# Fitting a nanobody to a Nudix hydrolase domain

A tryptophan on a loop offers its broad aromatic ring to an approaching binder. It belongs to our target, a Nudix hydrolase domain-containing protein from Actinomycetes, whose site also includes aromatic residues on strands and a group of helical glutamates.

Target sequence: MVSPHDRYPLLFAPQRWEWAGVDARFSVRPPEDRLVTNVHVVGFAGDEVVLCRDGRDVWFLPGGTREPGETVSECAARELHEEAGAVLRGPLYVIGAHHAVSDRPAPYRPHQPHPEMAWLWCYAEVSVERPPANPDDGETVLEVRAHPLDEARRLLLTDAPWYPELVSLAAAQRATNTAPPL

Starting nanobody: QVQLQESGGGLVQAGGSLRLSCAASGRTKRLAIMGWYRQAPGKEREFVATIFIGGGTNYADSVKGRFTISRDNAKNTVYLQMNSLKPEDTAVYYCAANRNYHPRMPGNFRFFPYWGQGTQVTVSS

This is the structural model for those sequences.
């Protein structure tokens, strides 16, 4: 009888992202499509999780900002290809989203929803097939590697303390087939 | 690539003022967000202020009304005007930047791929 909030207290805790002027809260309920501005993926290659490493020796999950006219699925596939050299090997499943509310008077990009937006987390089966594309408008990815779940959680701890909980939630949803398809 | 260099730190009496500068070089015309963070000894790095290329600003509550962030896009430089300084403002101040509007990693400081080496600000009583 352990709720997700009790099992993943850091993930579900309210957050303030001061650099952007937003308050964010995670929920497992899929957000409305029109609110989704960012898509990130926990990519499973077999029993391992695909992570990307940047030039600061920081490991992160592939993802990024949704482009105008792009579906969520197209965004996820593009980001997997660009940052991880990875392709989808099945459906995307919704882990949840950070629902964000901005206290700014206008969006930081003209066509994004405002004041509400959602930063979507999905998981999927993937395969890594080539090096990252490293487009000019993104952060440079130096390495892509699939890691056992425990190692992925450890490597992600340095970025944000809730990231290991997100990956654990994705793995639990995958094992029980309880996440809704995108 | 983007390189960031801070300047303008130093020792100042409580109640005084300092102006920090951060000059960006390299591929600077695409710096969507620039900002300032600080780190006191034994503490975690903390947010101070950000400024978007369009001019929108955000401030930590502890500095609102005392600090003003601005940028000169022609000089590729961001400034932090610090007034009414307190001993609690003593820290190394770091400039940060991101070239893109693509936040790949939600988090307070991992969002910024580019950082300067820092400049010391010491506020004496």
């Amino acid at each position: 009888m352990v709720s997700p909030h009790d099992r993943y207290p850091l993930l579900f805790a309210p957050q303030r992202w001061e650099w952007a002027g937003v308050d964010a809260r995670f929920s497992v309920r899929p957000p409305e499509d029109r609110l989704v501005t960012n898509v990130h993926v926990v990519g499973f290659a077999g029993d391992e999780v695909v992570l990307c490493r940047d030039g600061r020796d920081v490991w992160f999950l592939p993802g990024g900002t949704r482009e105008p006219g792009e579906t969520v699925s197209e965004c996820a596939a593009r980001e997997l290809h660009e940052e991880a050299g990875a392709v989808l090997r099945g459906p995307l499943y919704v882990i949840g989203a950070h629902h964000a509310v901005s206290d700014r008077p206008a969006p930081y990009r003209p066509h994004q929803p405002h004041p509400e937006m959602a930063w979507l987390w999905c998981y999927a089966e993937v395969s890594v097939e080539r090096p990252p594309a490293n487009p000019d408008d993104g952060e440079t990815v130096l390495e892509v590697r699939a890691h056992p779940l425990d190692e992925a959680r450890r490597l992600l701890l340095t970025d944000a303390p809730w990231y290991p909980e997100l990956v654990s939630l994705a793995a639990a949803q995958r094992a029980t087939n309880t996440a809704p398809p995108l | 690539q983007v390189q960031l260099q801070e300047s303008g730190g130093g020792l100042v009496q409580a109640g005084g003022s300092l102006r920090l500068s951060c000059a960006a070089s390299g591929r600077t015309k695409r710096l969507a967000i620039m900002g300032w963070y600080r780190q006191a000894p034994g503490k975690e790095r903390e947010f101070v202020a950000t400024i978007f290329i369009g001019g929108g600003t955000n401030y930590a509550d502890s500095v609102k009304g005392r600090f003003t962030i601005s940028r000169d896009n022609a000089k590729n430089t961001v400034y932090l005007q610090m007034n009414s300084l307190k001993p609690e403002d003593t820290a190394v101040y770091y400039c940060a930047a991101n070239r893109n509007y693509h936040p790949r990693m939600p988090g307070n400081f991992r969002f910024f791929p580019y950082w300067g080496q820092g400049t010391q600000v010491t506020v004496s009583s």

Numbering runs sequentially along each chain, with no antibody scheme. Every structure and binding effect described here is inferred by computation, and none is measured.

At the start, the binder's framework and CDR2 meet the target around that tryptophan, W19, while CDR3 reaches the target's F60, E83 and W119. Each trial modifies the baseline, the best design so far.

## 1. A32E and R99T

What happens with A32E in CDR1 and R99T in CDR3? The pair is computed to be strongly favorable and becomes the baseline. Alanine has no lasting partner, whereas glutamate hydrogen-bonds to target Y108 and forms a salt bridge with target R109. Threonine gives up arginine's bond to the target's D136 backbone and only grazes that loop. Binder I33 also settles against target W19. The new charge pair plausibly helps, though neither replacement is tested alone.

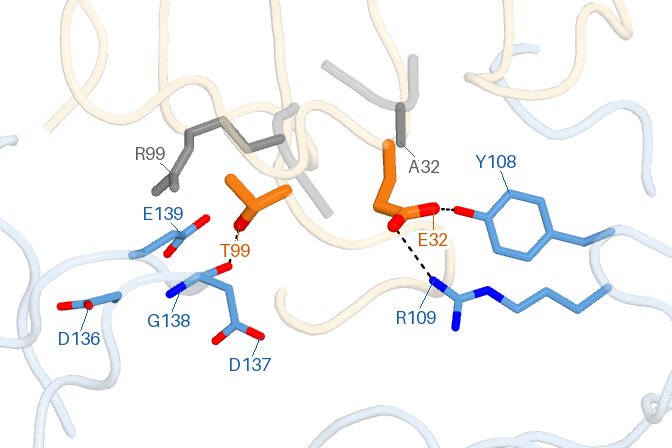
A32E and R99T, with old side chains gray and new ones orange, beside target Y108, R109 and D136 to E139 in blue. Each close-up shows one of several predicted models, with close polar atoms joined by dashes; a bond that most other predictions lack is treated as absent in the text.

## 2. Y101R and R110H

Does CDR3 benefit from Y101R with R110H? The calculation favors them, and both are kept. Tyrosine 101 lies against target W19 and Y108; arginine instead forms salt bridges with target E67, E82 and D137, plus a backbone bond to T65. This acidic cluster probably outweighs repulsion from nearby target R78. Histidine 110 rests on target V58 and T158, losing arginine's hydrogen bond to the T158 backbone.

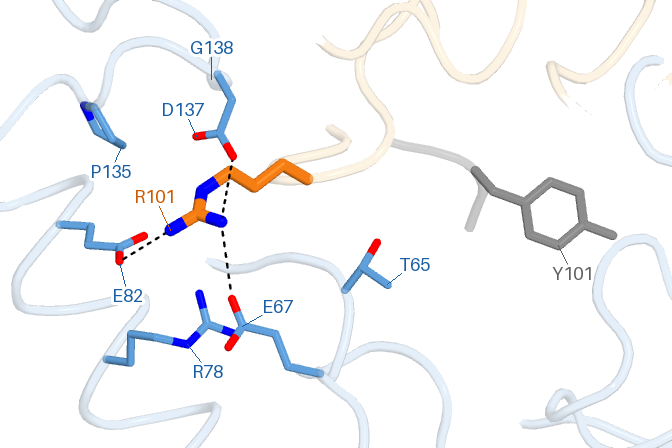
Y101R near target T65, E67, R78, E82 and D137, with the old binder laid onto the new pose.

## 3. R30S and M105R

How do R30S in CDR1 and M105R in CDR3 fare? They are computed to be unfavorable, so the baseline stands. Serine 30 loses a salt bridge to target D137. Arginine 105 exchanges methionine's packing on target A160 and Y163 for salt bridges to D54 and E139, but approaches the target's positive R56. New charge pairs may not repay the cost of stripping water from an arginine.

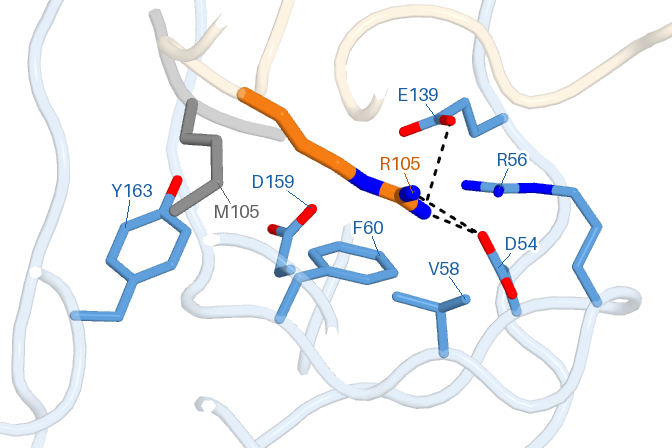
M105R among target D54, R56, F60, E139 and Y163.

## 4. G56I and F111I

What about G56I in CDR2 and F111I in CDR3? This combination is favored by the calculation and carried forward. Glycine 56 hardly reaches the target, while isoleucine lies against the target's R104, A106 and Y108. Position 111 touches target W19 and W119 with either side chain. The added nonpolar surface at 56 is therefore the likelier explanation, although it is not isolated.

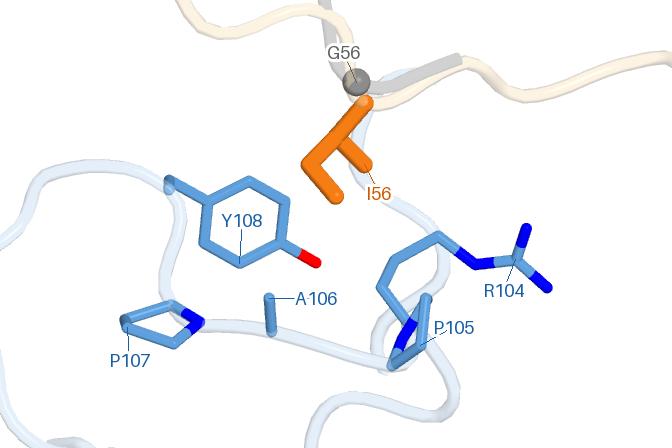
G56I beside the target loop from R104 to Y108.

## 5. N100R and H110N

Do the CDR3 replacements N100R and H110N matter? Together they are computed to be neutral, and the baseline stays. Arginine 100 keeps asparagine's backbone bond to target T65 and adds a salt bridge to E67, but sits near target R109, so attraction and repulsion may cancel. Asparagine 110 touches target D159 as histidine does, adding a backbone hydrogen bond.

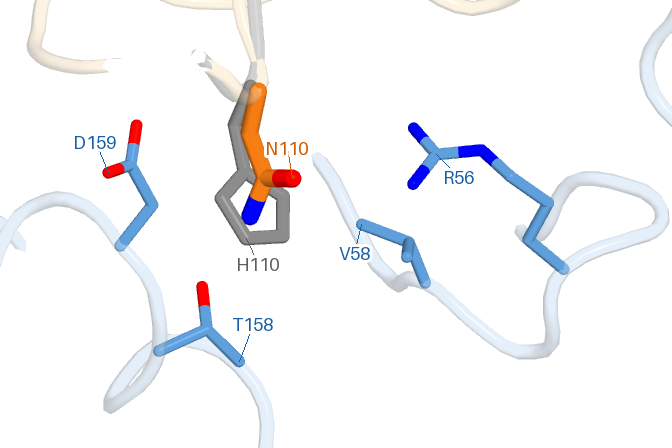
H110N near target R56, V58, T158 and D159.

## 6. P106G and H110N

And if H110N comes with P106G instead? Again the calculation finds little difference, and neither is adopted. Proline 106 nestles among target W17, W119 and W162, whereas glycine only skims that region. Asparagine 110 again bonds through its backbone to target D159. The contacts do not clearly explain why the lost packing is tolerated.

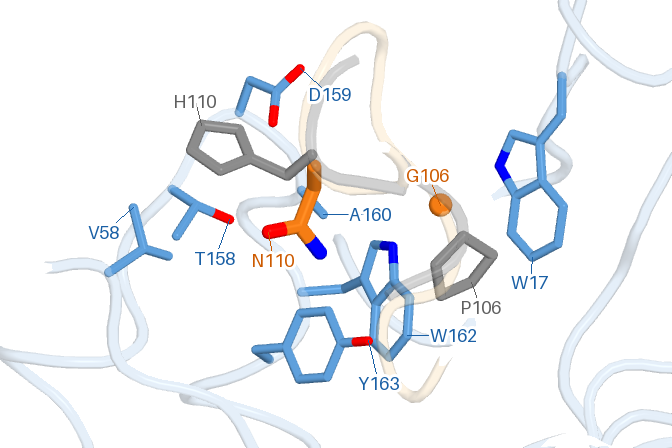
P106G and H110N with target W17, D159, W162 and Y163.

## 7. R101G and R104G

What follows from R101G and R104G in the binder's CDR3? The calculation strongly disfavors them. Position 101 loses its salt bridges to target E67, E82 and D137. Position 104 loses those to target D54 and E83, along with packing on F60, and the binder shifts its pose. These arginines appear to anchor the loop among the acids, though glycine's flexibility may add to the penalty.

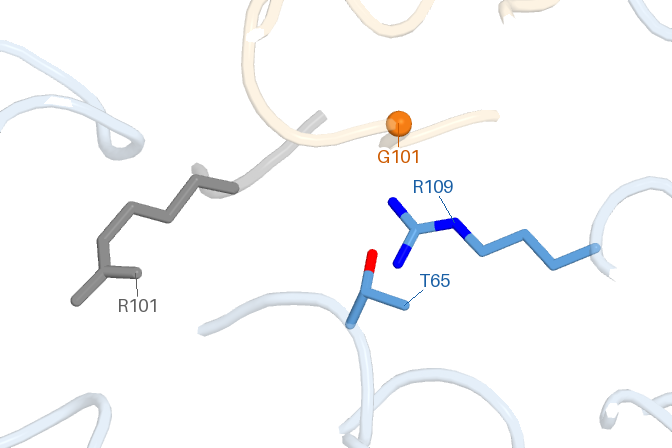
R101G near target T65 and R109, with the old binder superimposed on the new pose.

## 8. E32M and F52D

How does the site receive E32M in CDR1 with F52D in CDR2? The pair is computed to be highly unfavorable. Methionine 32 forfeits the salt bridge to target R109 and finds no stable partner. Phenylalanine 52 covers target W19, A20 and Y108; aspartate keeps only Y108 of these, while pairing with the target's R104. A small charged group is probably a poor substitute for a ring on this aromatic surface.

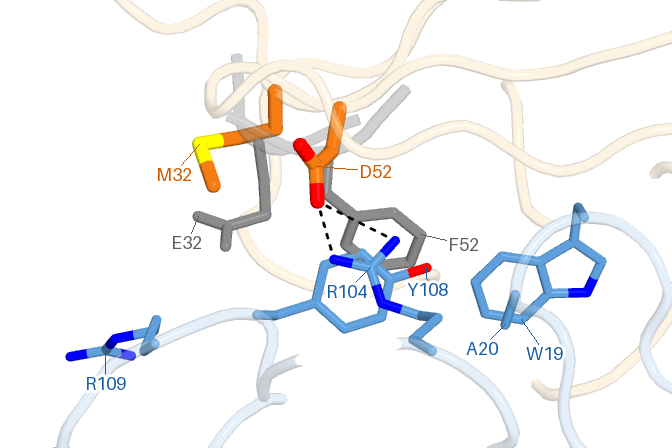
E32M and F52D with target W19, A20, R104, Y108 and R109.

## 9. H102S and F109P

Where do H102S and F109P take CDR3? They are disfavored by the calculation. Histidine 102 hydrogen-bonds to target E79 and E82 and leans on E83, and serine seems too short to do the same. Proline 109 gains contact with target D159, where phenylalanine has no steady partner, but it also constrains the backbone. Either replacement could contribute.

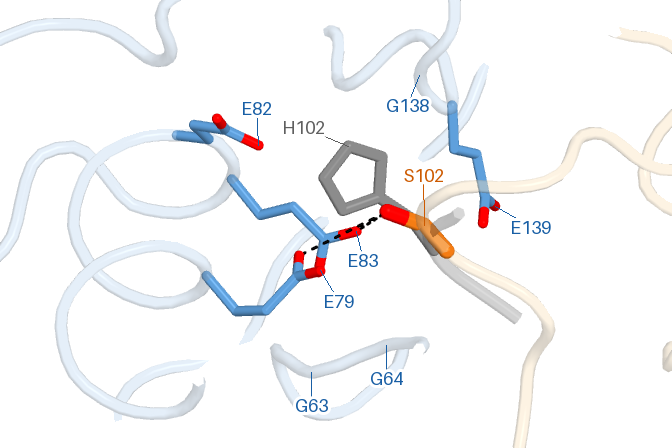
H102S near target G64, E79, E82, E83 and E139.

## 10. F112S and Y114F

What of F112S and Y114F, at the end of CDR3? The result is computed to be unfavorable. Serine 112 makes a backbone bond to target R56 but abandons phenylalanine's contact with W19. Without its hydroxyl, residue 114 leaves target E139 and merely brushes R56. The loss of packing at both positions is a reasonable explanation.

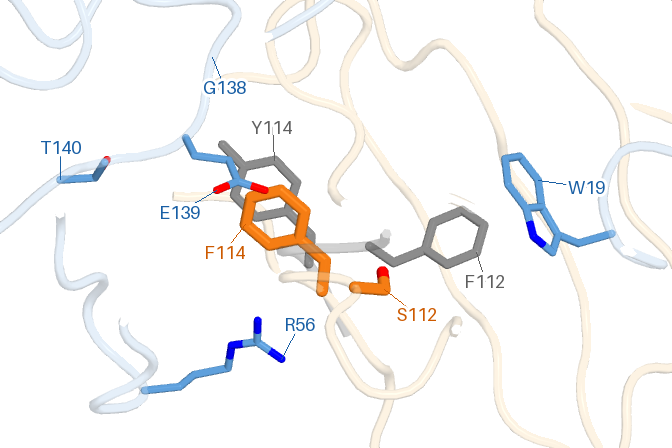
F112S and Y114F with target W19, R56 and E139.

## 11. R30S, N100R and N108S

What happens when R30S and N100R return alongside N108S in CDR3? The calculation favors the trio, which becomes the baseline. Serine 30 still touches target D137, losing the salt bridge but removing a positive charge near target R109. Arginine 100 again pairs with target E67, close to R109. Serine 108 hydrogen-bonds to target D159, whereas asparagine makes only glancing contacts.

Neither returning replacement improves the design in its earlier pairing. Perhaps arginine 100 fits better once arginine 30 is gone, or perhaps serine 108 supplies the gain.

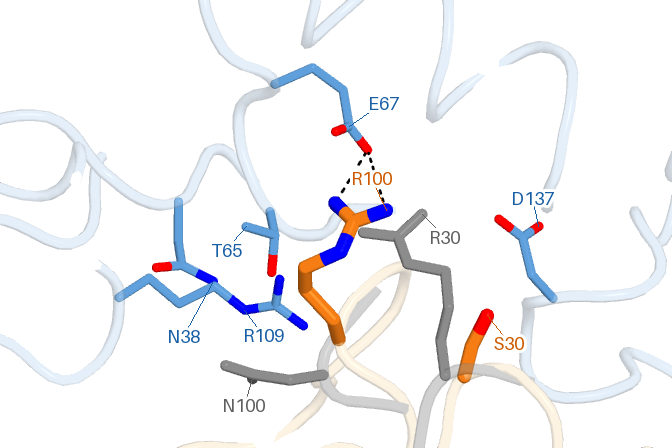
R30S and N100R near target T65, E67, R109 and D137.

## 12. I56Q, P103T and F112I

How does I56Q in CDR2 combine with P103T and F112I in CDR3? The set is strongly disfavored by the calculation. Glutamine 56 retains contact with the target's R104 but loses Y108. Threonine 103 gives up proline's backbone bond to target H40 and its packing on W119. Isoleucine 112 still meets target W19, so suspicion falls mainly on the other two replacements.

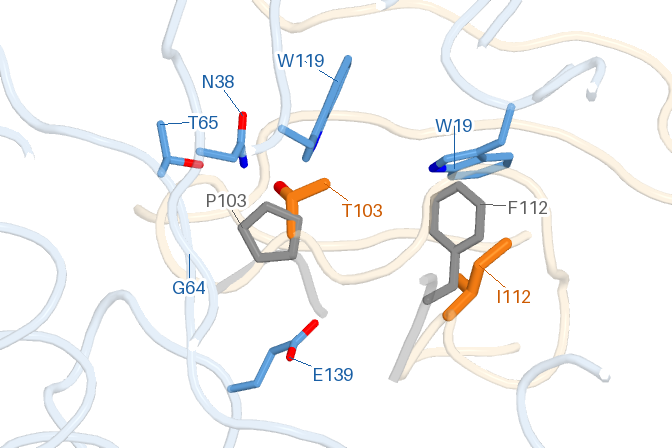
P103T and F112I with target W19, G64 and W119.

## 13. R104G and P113D

Suppose the binder takes R104G with P113D: what then? The calculation finds this very unfavorable. Glycine again surrenders the salt bridges to target D54 and E83 and the contact with F60. Aspartate 113 touches target E139 as proline does and pairs with R56, but brings negative charge near target D54 and E139. Both replacements make CDR3 more negative, which likely suits this acidic region poorly.

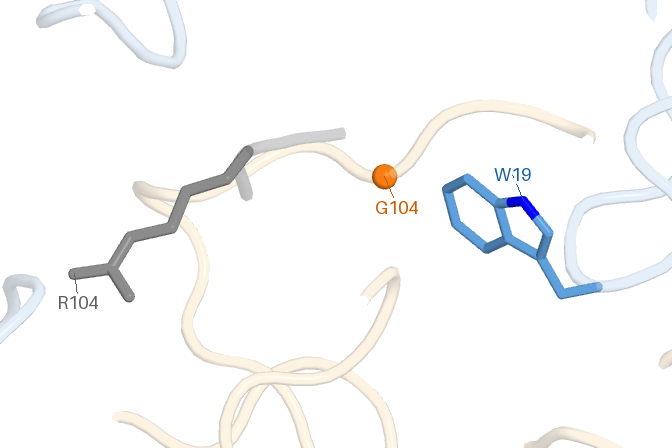
Binder R104G with target W19, the old binder overlaid on the new pose.

## 14. N98Y and Y114R

Which way do N98Y and Y114R, on the flanks of CDR3, move the design? They are computed to be unfavorable. Asparagine 98 scarcely meets the target, while tyrosine reaches target W19. Arginine 114 preserves contact with target E139 and adds a salt bridge. Elsewhere, binder S30 loses target D137, and binder H102 loses its backbone bond to E139. Given the apparent gains, the contacts leave this outcome largely unexplained.

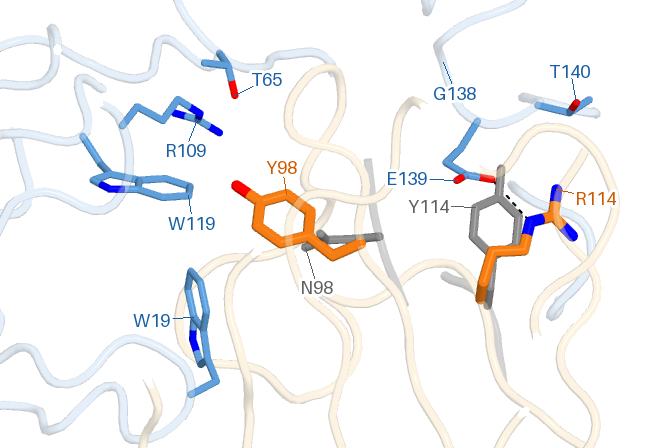
N98Y and Y114R with target W19, W119 and E139.

## 15. I56S and M105R

What does I56S do in company with M105R? The calculation disfavors the pair. Serine 56 trades packing on the target's R104 and Y108 for a hydrogen bond to that arginine. Arginine 105 keeps methionine's contacts with target F60 and Y163 and bonds to T158 and the backbones of W59 and L156. Both positions may prefer nonpolar side chains, consistent with trials 3 and 12.

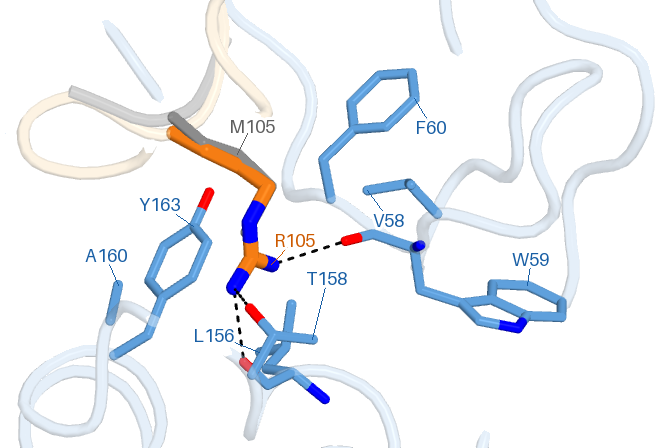
M105R among target W59, F60, L156, T158 and Y163.

## 16. H102I and S108V

How does CDR3 respond to H102I and S108V? These replacements are computed to be unfavorable. Isoleucine cannot reproduce histidine's hydrogen bonds to target E79 and E82, and only grazes G64. Valine 108 lacks serine's hydroxyl and bonds to target D159 through its backbone. Binder T99 also parts from target E139. Leaving acidic groups without polar partners probably carries a cost.

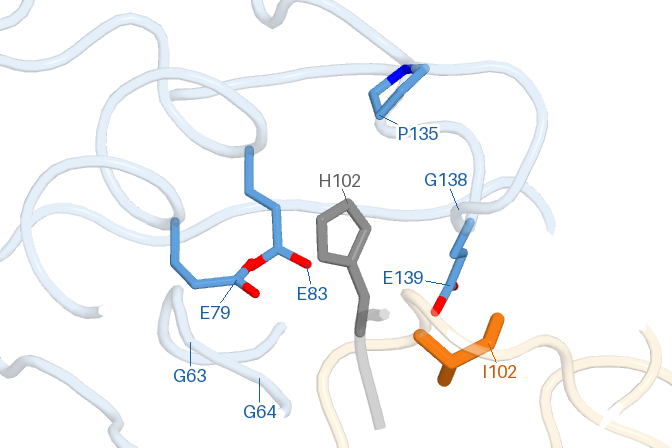
H102I near target G64, E79, E83, P135 and E139.

## 17. H102F and I111A

What comes of H102F with I111A? The combination is disfavored by the calculation. Phenylalanine 102 fits against target F60, G63, E83 and E139, yet loses the hydrogen bonds to E79 and E82, just as serine and isoleucine do. Alanine 111 largely withdraws from target W19. Position 102 seems to need both reach and polarity, though every replacement there comes with another change.

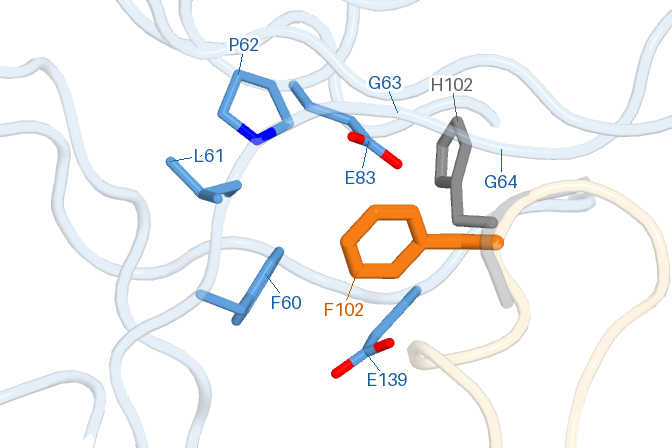
H102F among target F60, G63, E83 and E139.

## What the target wants from a binder

The best design comes from trial 11 and is computed to be far more favorable than the start. It carries R30S, A32E, G56I, R99T, N100R, Y101R, N108S, R110H and F111I, and its interface is predicted with confidence.

Final sequence: QVQLQESGGGLVQAGGSLRLSCAASGRTKSLEIMGWYRQAPGKEREFVATIFIGGITNYADSVKGRFTISRDNAKNTVYLQMNSLKPEDTAVYYCAANTRRHPRMPGSFHIFPYWGQGTQVTVSS

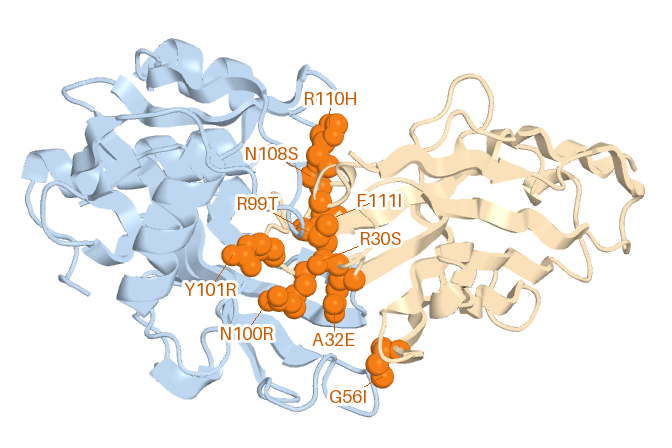
The final complex, with the target pale blue, the binder pale orange and side chains that differ from the start as orange spheres.

Because replacements come in groups, preferences at single positions remain inferences. The predictions favor a CDR3 that complements the target's acids: arginine at 101 for target E67, E82 and D137, histidine at 102 for target E79 and E82, and arginine at 104 for target D54 and E83. Beside these, they favor proline at 103 and methionine at 105 against aromatic surfaces.

Around the target's W19 and Y108, the predictions favor nonpolar coverage from binder F52, I56, I111 and F112. Binder E32 supplies a negative partner for target R109, and binder S108 a small hydrogen-bonding one for target D159. Positions 106 and 110 appear more tolerant.

The predictions argue against stripping the side chains from binder positions 101 to 104, placing polar or charged groups at 52, 56 or 105, and adding an acid at 113. They favor a new salt bridge most when its neighboring charges are compatible and the surrounding packing and hydrogen bonds survive.